Biochemist: What surface does this minibinder cover on its target, an SRPBCC family protein from Leotiomycetes?

Target: MTANTQIEIEASPEEVKNVFFDFPNWREIKNDMIKTVARLPGHAEGPIQKGEKLAVNFRGVNSQVTVLENSPSEFKWRGDTLYVMSGEHSFRFEPSKTTPGGTTFYNSEEPFRLSILVMKLLPATTMFNQFCKDFKARVESVKQEGTKF

Starting binder: MDEEAKQAIKRWKQIAKMLRERSSSPKVKRVVDALEKLAEELEAKGDATAEEIDEAFFEVFEKILEEQ

Modelled complex:
Amino acid sequence: MTANTQIEIEASPEEVKNVFFDFPNWREIKNDMIKTVARLPGHAEGPIQKGEKLAVNFRGVNSQVTVLENSPSEFKWRGDTLYVMSGEHSFRFEPSKTTPGGTTFYNSEEPFRLSILVMKLLPATTMFNQFCKDFKARVESVKQEGTKF
Amino acid sequence: MDEEAKQAIKRWKQIAKMLRERSSSPKVKRVVDALEKLAEELEAKGDATAEEIDEAFFEVFEKILEEQ
């Protein structure tokens, strides 16, 4: 079982990623699925590296994830909260083939154990689509403010 | 009960709360009620490890989902 959603964002991959990795302002996305993301106290200086742990609040549940990938086009983590909440969540930032100067943003998860059970009870696609919409709106709002000058 | 076990129960209570807030379906209600009851039982007994706690919650959750 895999949940896959995508959305077209009217901003370059670089602009989209600048908003995505601005973790202190993550709450401005105003999304109920992923409410906060934060690097842990004492994290290494510089960019997030493979193996770094992050604090993530999923739908009101405090979780920890391990970064599996942080490449130019993909950010992926694995849920670490209890051995039973392992899922691999991927965000991809691809230059759009249909939106000039834009990004195709992918939001997907390969669920494991607990996430499988939760997804049987709650509509995963609707929730993932809502994140895409909220994130798109945030990115485009930030971009509009920046282009005023 | 050790700190890891306490945190495991706390996280399962958060999961139950999340489910209750996001659905009114009878099956979700049965899952939530069972998770909350199990949390109380495990807290009262106080001798389970975090791993035993997680497996107990998983068994209850899976059993209810397999019911018609």

Structural biologist: Its three helices cover a hydrophobic patch formed by the target's helical Leu114, Leu117 and Leu121 and loop residues including Val61, Leu82 and Leu122. Target Arg59, Arg113 and Lys120 add positive charges. All structures and binding outcomes here come from computation, not experiment.

Biochemist: What happens with proline in place of Phe58?

Structural biologist: This ring, in the binder's third helix, rests against target Val84, Arg113, Leu114 and Leu117. Predicted binding is far weaker, and no reliable bound arrangement emerges. Proline probably disrupts the helix while removing that packing. The starting design remains the parent sequence, which changes only when a mutant outperforms it.

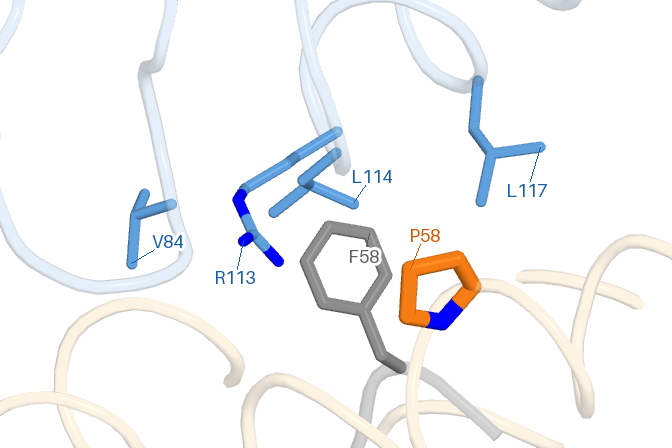
Proline (orange) in place of Phe58 (gray), with target Val84, Arg113, Leu114 and Leu117 (blue). Only one of the repeated predictions is pictured each time, with dashes for its possible hydrogen bonds; the text goes by what most predictions agree on, which may be fewer bonds.

Biochemist: And asparagine in place of Asp54?

Structural biologist: The aspartate, also in helix three, lies against target Leu82 and Tyr83. The mutant outperforms in silico and becomes the parent sequence. Asparagine only grazes target Leu82, so added contact is no explanation; perhaps a neutral group is easier to accommodate beside this hydrophobic loop.

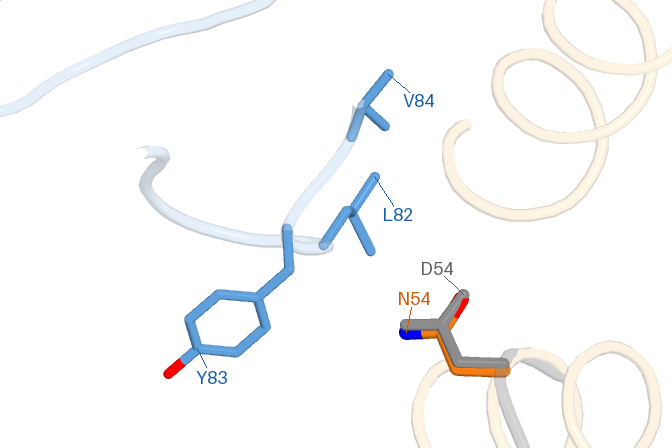
Asparagine in place of Asp54, with target Leu82, Tyr83 and Val84.

Biochemist: Next door, what about tryptophan in place of Glu55?

Structural biologist: The glutamate forms a salt bridge with target Arg113. The predicted effect is negative. Tryptophan hardly reaches that arginine, and binder Ile15 and Phe58 lose contact with target Leu114. Its bulk seems a poor exchange for the charge pair.

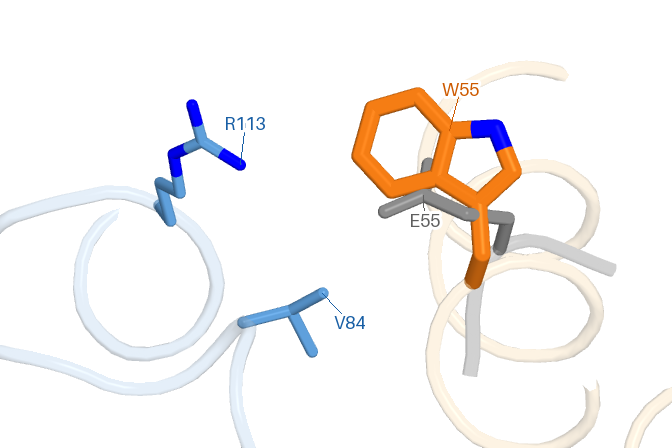
Tryptophan in place of Glu55, with target Val84 and Arg113.

Biochemist: How about glutamine in place of Arg22, with valine in place of Phe61?

Structural biologist: Arg22, in the binder's first helix, touches target Leu122 and the like-charged Arg59. Phe61, in its third, covers target Leu117 and Leu121. This mutant underperforms in silico. Glutamine hydrogen-bonds to Arg59, but valine loses Leu121. Lost packing may outweigh any relief from repulsion, though the pair doesn't separate these effects.

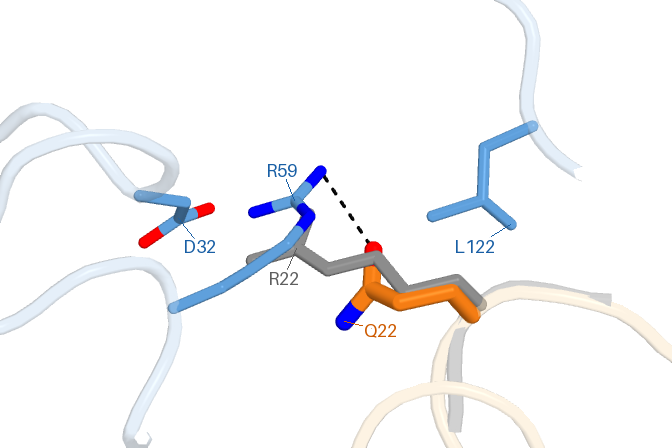
Glutamine in place of Arg22, with target Arg59 and Leu122.

Biochemist: What does tyrosine in place of Glu66 do?

Structural biologist: That glutamate, near the end of helix three, has no steady target partner. Predicted binding is about the same, so the parent sequence stays. Tyrosine reaches target Lys120, apparently to little benefit here.

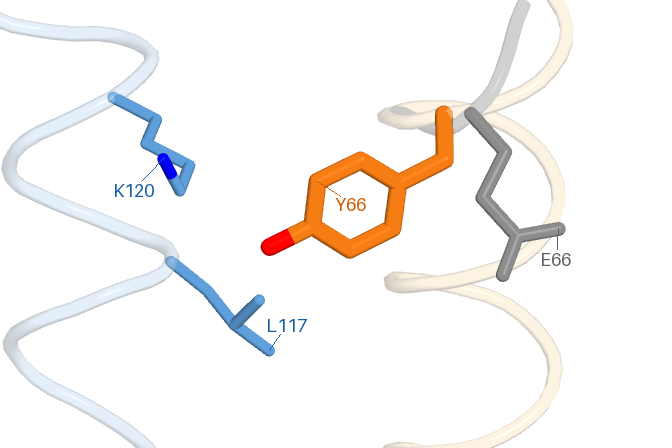
Tyrosine in place of Glu66, with target Leu117 and Lys120.

Biochemist: Suppose a mutant has glutamate in place of Arg22, leucine in place of Phe58 and valine in place of Leu65?

Structural biologist: Binder Arg22 faces target Arg59 and Leu122. In helix three, Phe58 touches target Arg113, Leu114 and Leu117, and Leu65 touches target Leu117, Lys120 and Leu121. The combination is predicted to stabilize the complex, and all three substitutions carry forward. Glutamate forms a salt bridge with target Arg59 and reaches target Met127, leucine gives up Leu117, and valine keeps its predecessor's partners. Turning repulsion into attraction plausibly helps, but no single substitution can take the credit.

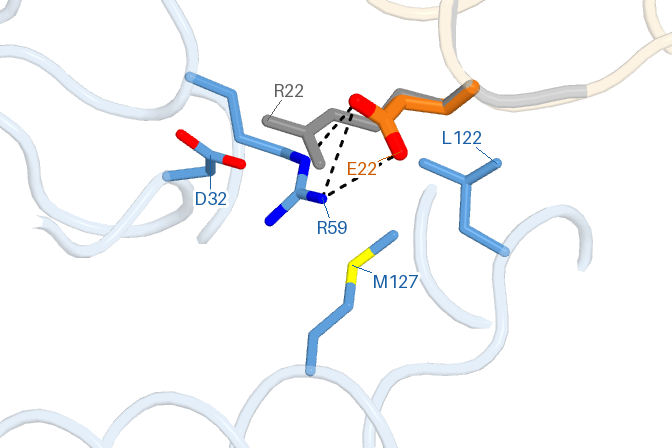
Glutamate in place of Arg22, with target Arg59, Leu122 and Met127.

Biochemist: What about tyrosine in place of Trp12, plus lysine in place of Glu22?

Structural biologist: In helix one, Trp12 leans on target Leu114, while Glu22 pairs with target Arg59 and touches Leu122 and Met127. Predicted binding is weaker. Tyrosine only brushes Leu114, and lysine retains just Leu122. Both the smaller ring and the returning positive charge could contribute.

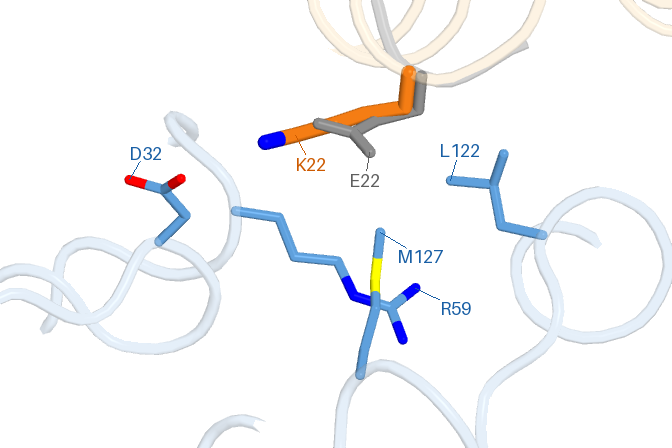
Lysine in place of Glu22, with target Arg59, Leu122 and Met127.

Biochemist: And leucine in place of Trp12, with serine in place of Val65?

Structural biologist: The tryptophan meets target Leu114; the valine meets target Leu117, Lys120 and Leu121. The predicted effect is strongly negative, and the binder cannot be placed with confidence. Shrinking two hydrophobic side chains may undermine the interface or the fold, but their shares are unknown.

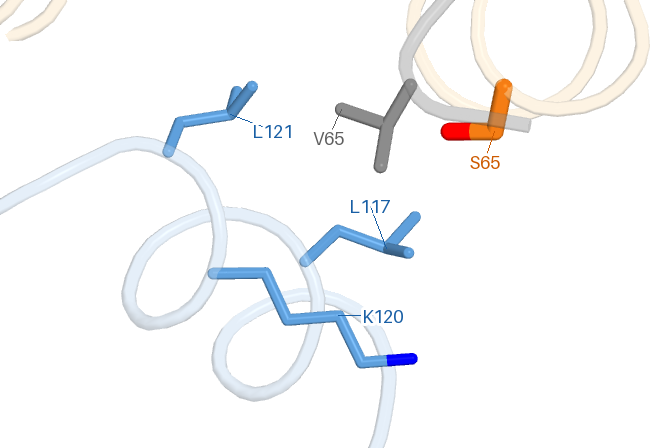
Serine in place of Val65, with target Leu117, Lys120 and Leu121.

Biochemist: What comes of valine in place of Arg11 and glutamine in place of Met18?

Structural biologist: Both sit in helix one, where arginine hydrogen-bonds to the backbone of target Asn62 and methionine lies against target Arg59 and Leu122. The pair is predicted to destabilize the complex. Valine touches target Leu82, glutamine shifts to target Gly60 and Val61, and binder Gln14 also loses its hydrogen bond to Asn62. Losing those bonds or methionine's packing could be responsible.

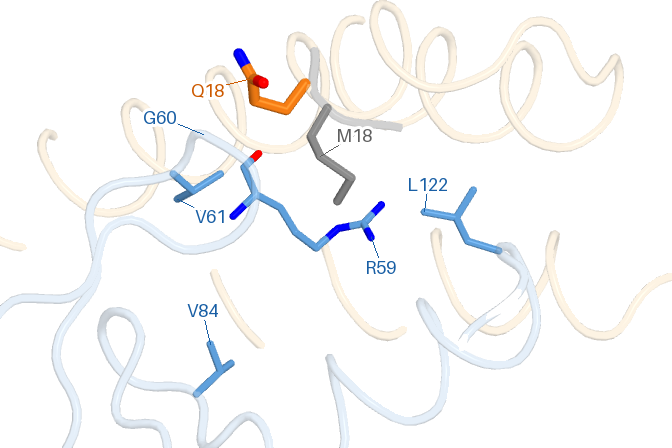
Glutamine in place of Met18, with target Arg59, Gly60, Val61 and Leu122.

Biochemist: How does tryptophan in place of Glu22 fare?

Structural biologist: Glutamate has its salt bridge to target Arg59, alongside Leu122 and Met127. The mutant underperforms by a wide margin in silico. Tryptophan still touches Arg59 and Leu122, and its backbone hydrogen-bonds to the arginine, but the salt bridge is gone. Binder Gln14 and Leu58 lose contacts too, suggesting that the large ring unsettles the wider interface.

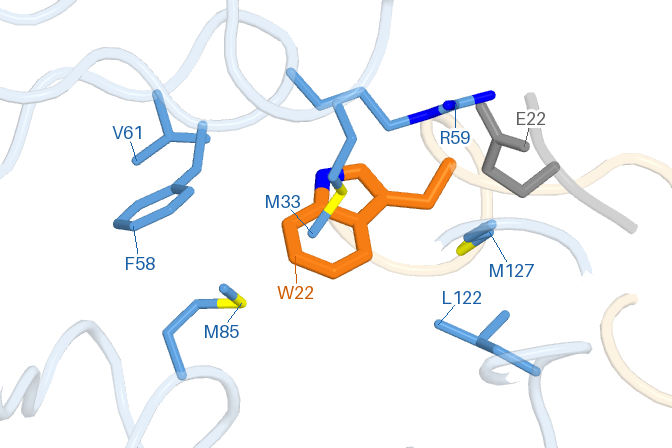
Tryptophan in place of Glu22, with target Arg59, Leu122 and Met127.

Biochemist: And histidine in place of Glu22?

Structural biologist: Against the same glutamate contacts, predicted binding is essentially unchanged, and glutamate stays. Histidine hydrogen-bonds to target Arg59 and touches target Leu122, so a moderately sized polar partner can apparently stand in for the salt bridge.

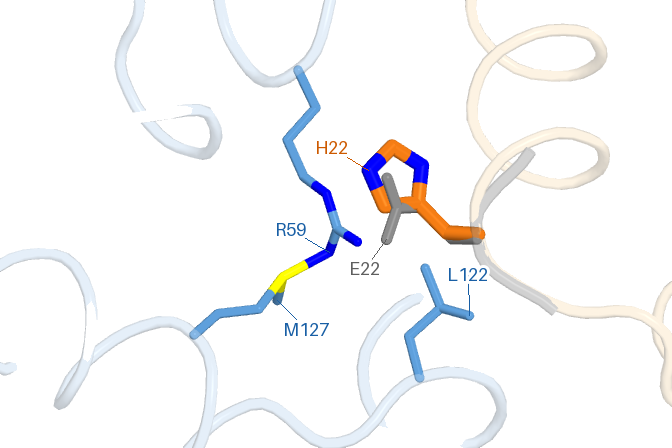
Histidine in place of Glu22, with target Arg59, Leu122 and Met127.

Biochemist: What about phenylalanine in place of Ile15?

Structural biologist: This first-helix isoleucine sits against target Val61. The predicted effect is negative. The ring instead meets target Leu82, Leu114 and Val118, while binder Gln14 loses its bond to target Asn62 and binder Asn54 leaves target Leu82. The new packing seems to come at its neighbors' expense.

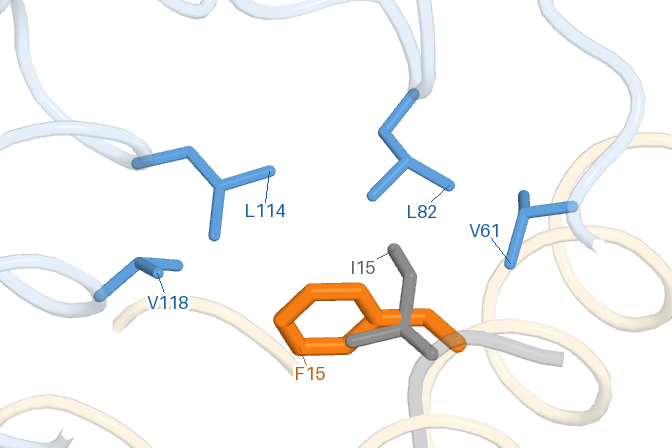
Phenylalanine in place of Ile15, with target Val61, Leu82, Leu114 and Val118.

Biochemist: What if valine in place of Arg11 accompanies tyrosine in place of Glu66?

Structural biologist: The arginine bonds to target Asn62's backbone, and the glutamate now forms a salt bridge with target Lys120. Predicted binding is stronger, making this the parent sequence. Valine contacts target Thr81 and Leu82, and tyrosine lies against target Leu117 and Lys120. Added nonpolar packing may outweigh the lost polar bonds. Both substitutions appear earlier without a gain, so context may matter.

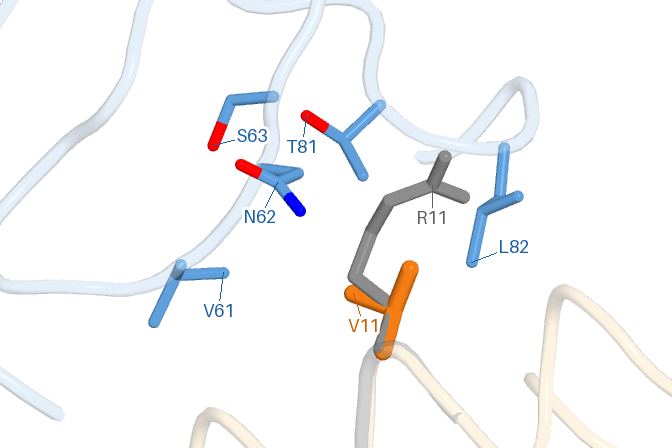
Valine in place of Arg11, with target Asn62, Thr81 and Leu82.

Biochemist: What does methionine in place of Ala8 do?

Structural biologist: Alanine, early in helix one, just skims target Leu82. The predicted effect is neutral, and the substitution isn't kept. Methionine settles against Leu82, but binder Val11 and Asn54 lose interactions with it, which suggests an even trade.

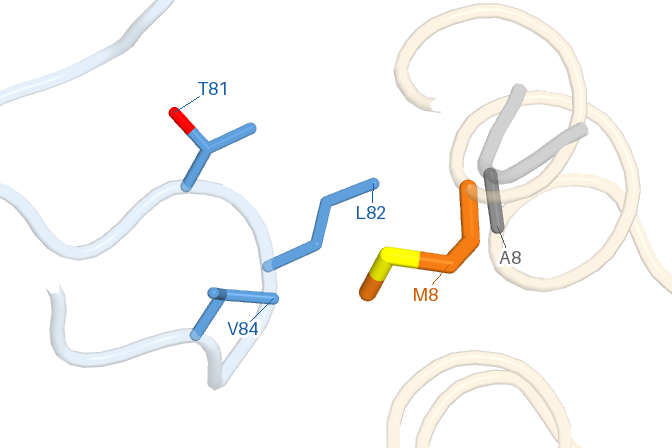
Methionine in place of Ala8, with target Thr81, Leu82 and Val84.

Biochemist: And glutamate in place of Leu58?

Structural biologist: Leucine touches target Val84, Arg113 and Leu114. The substitution is predicted to destabilize the complex severely. Glutamate keeps Leu114 and pairs with Arg113, but binder Glu55 loses its own bridge to that arginine, and binder Gln14 and Ile15 lose contacts. Burying a charge in this hydrophobic spot is probably costly.

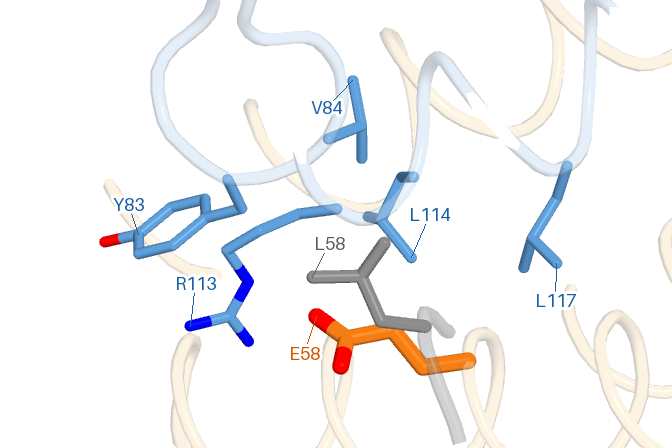
Glutamate in place of Leu58, with target Val84, Arg113 and Leu114.

Biochemist: How does valine in place of Phe61 do alone?

Structural biologist: The ring now spans target Leu114, Leu117, Val118 and Leu121. In silico, the mutant underperforms. Valine reaches only Leu117 and appears too short to cover this face of the target helix.

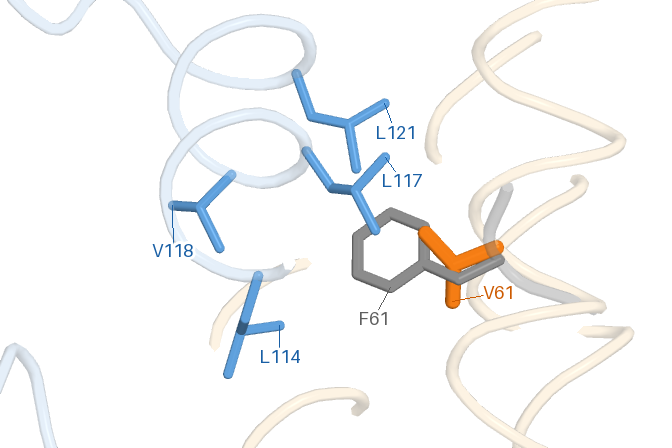
Valine in place of Phe61, with target Leu114, Leu117, Val118 and Leu121.

Biochemist: What about aspartate in place of Glu22, with isoleucine in place of Phe61?

Structural biologist: Glutamate contacts target Arg59 and Leu122, and phenylalanine covers that same helical face. Predicted binding comes out weaker. Aspartate preserves both the salt bridge and the packing, whereas isoleucine holds only target Leu117. The missing ring is the likelier cause, though aspartate may contribute.

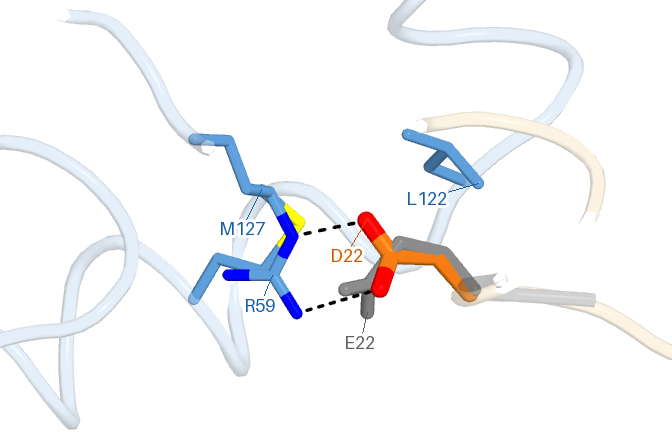
Aspartate in place of Glu22, with target Arg59 and Leu122.

Biochemist: And phenylalanine in place of Val11?

Structural biologist: Valine rests on target Thr81 and Leu82. This mutant outperforms the parent sequence in silico and replaces it. The ring contacts target Val61, Thr81, Val84 and Leu114, and binder Glu62 gains packing against target Arg113. Phenylalanine probably fills hydrophobic space between the target's loops and helix.

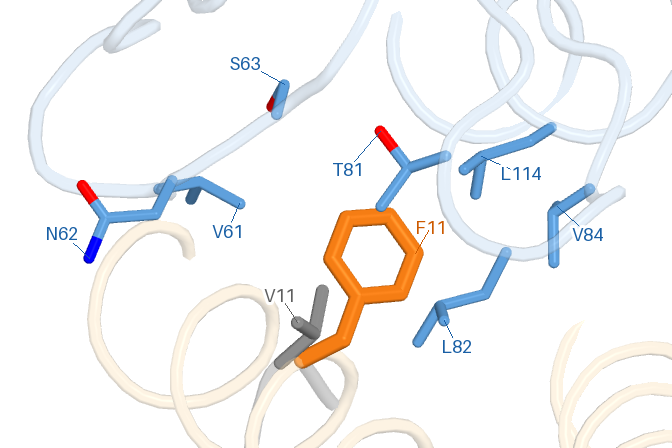
Phenylalanine in place of Val11, with target Val61, Thr81, Val84 and Leu114.

Biochemist: Which design is best overall?

Structural biologist: That one, with Phe11, Glu22, Asn54, Leu58, Val65 and Tyr66 as its differences from the start. Its predicted binding is far stronger than the starting design's, and its interface is modelled with confidence.

Final binder: MDEEAKQAIKFWKQIAKMLREESSSPKVKRVVDALEKLAEELEAKGDATAEEINEAFLEVFEKIVYEQ

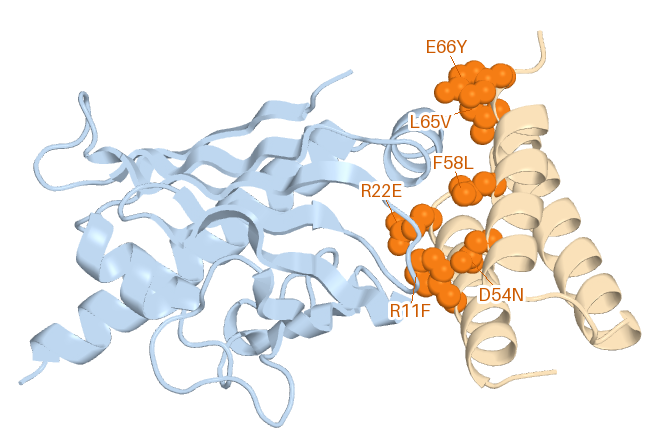
The final complex, with the target pale blue, the binder pale orange and side chains that differ from the start as orange spheres.

Biochemist: So what does this target want from a binder?

Structural biologist: The predictions favor well-fitted hydrophobic packing: phenylalanine at binder position 11 between the target's loops and helix, another at 61 along that helix, and a nonpolar residue such as leucine at 58. Binder Trp12, Ile15, Met18, Val65 and Tyr66 extend this surface, though their individual contributions are less certain.

Around it, they favor neutral asparagine at binder position 54, glutamate at 55 for target Arg113, and glutamate or histidine at 22 for target Arg59. Binder Gln14's hydrogen bond to target Asn62 also looks worth preserving. They disfavor proline or glutamate at binder position 58, smaller branched residues at 61, phenylalanine at 15, and tryptophan at 22 or 55. Extra bulk appears to help only where it fits without displacing neighboring contacts.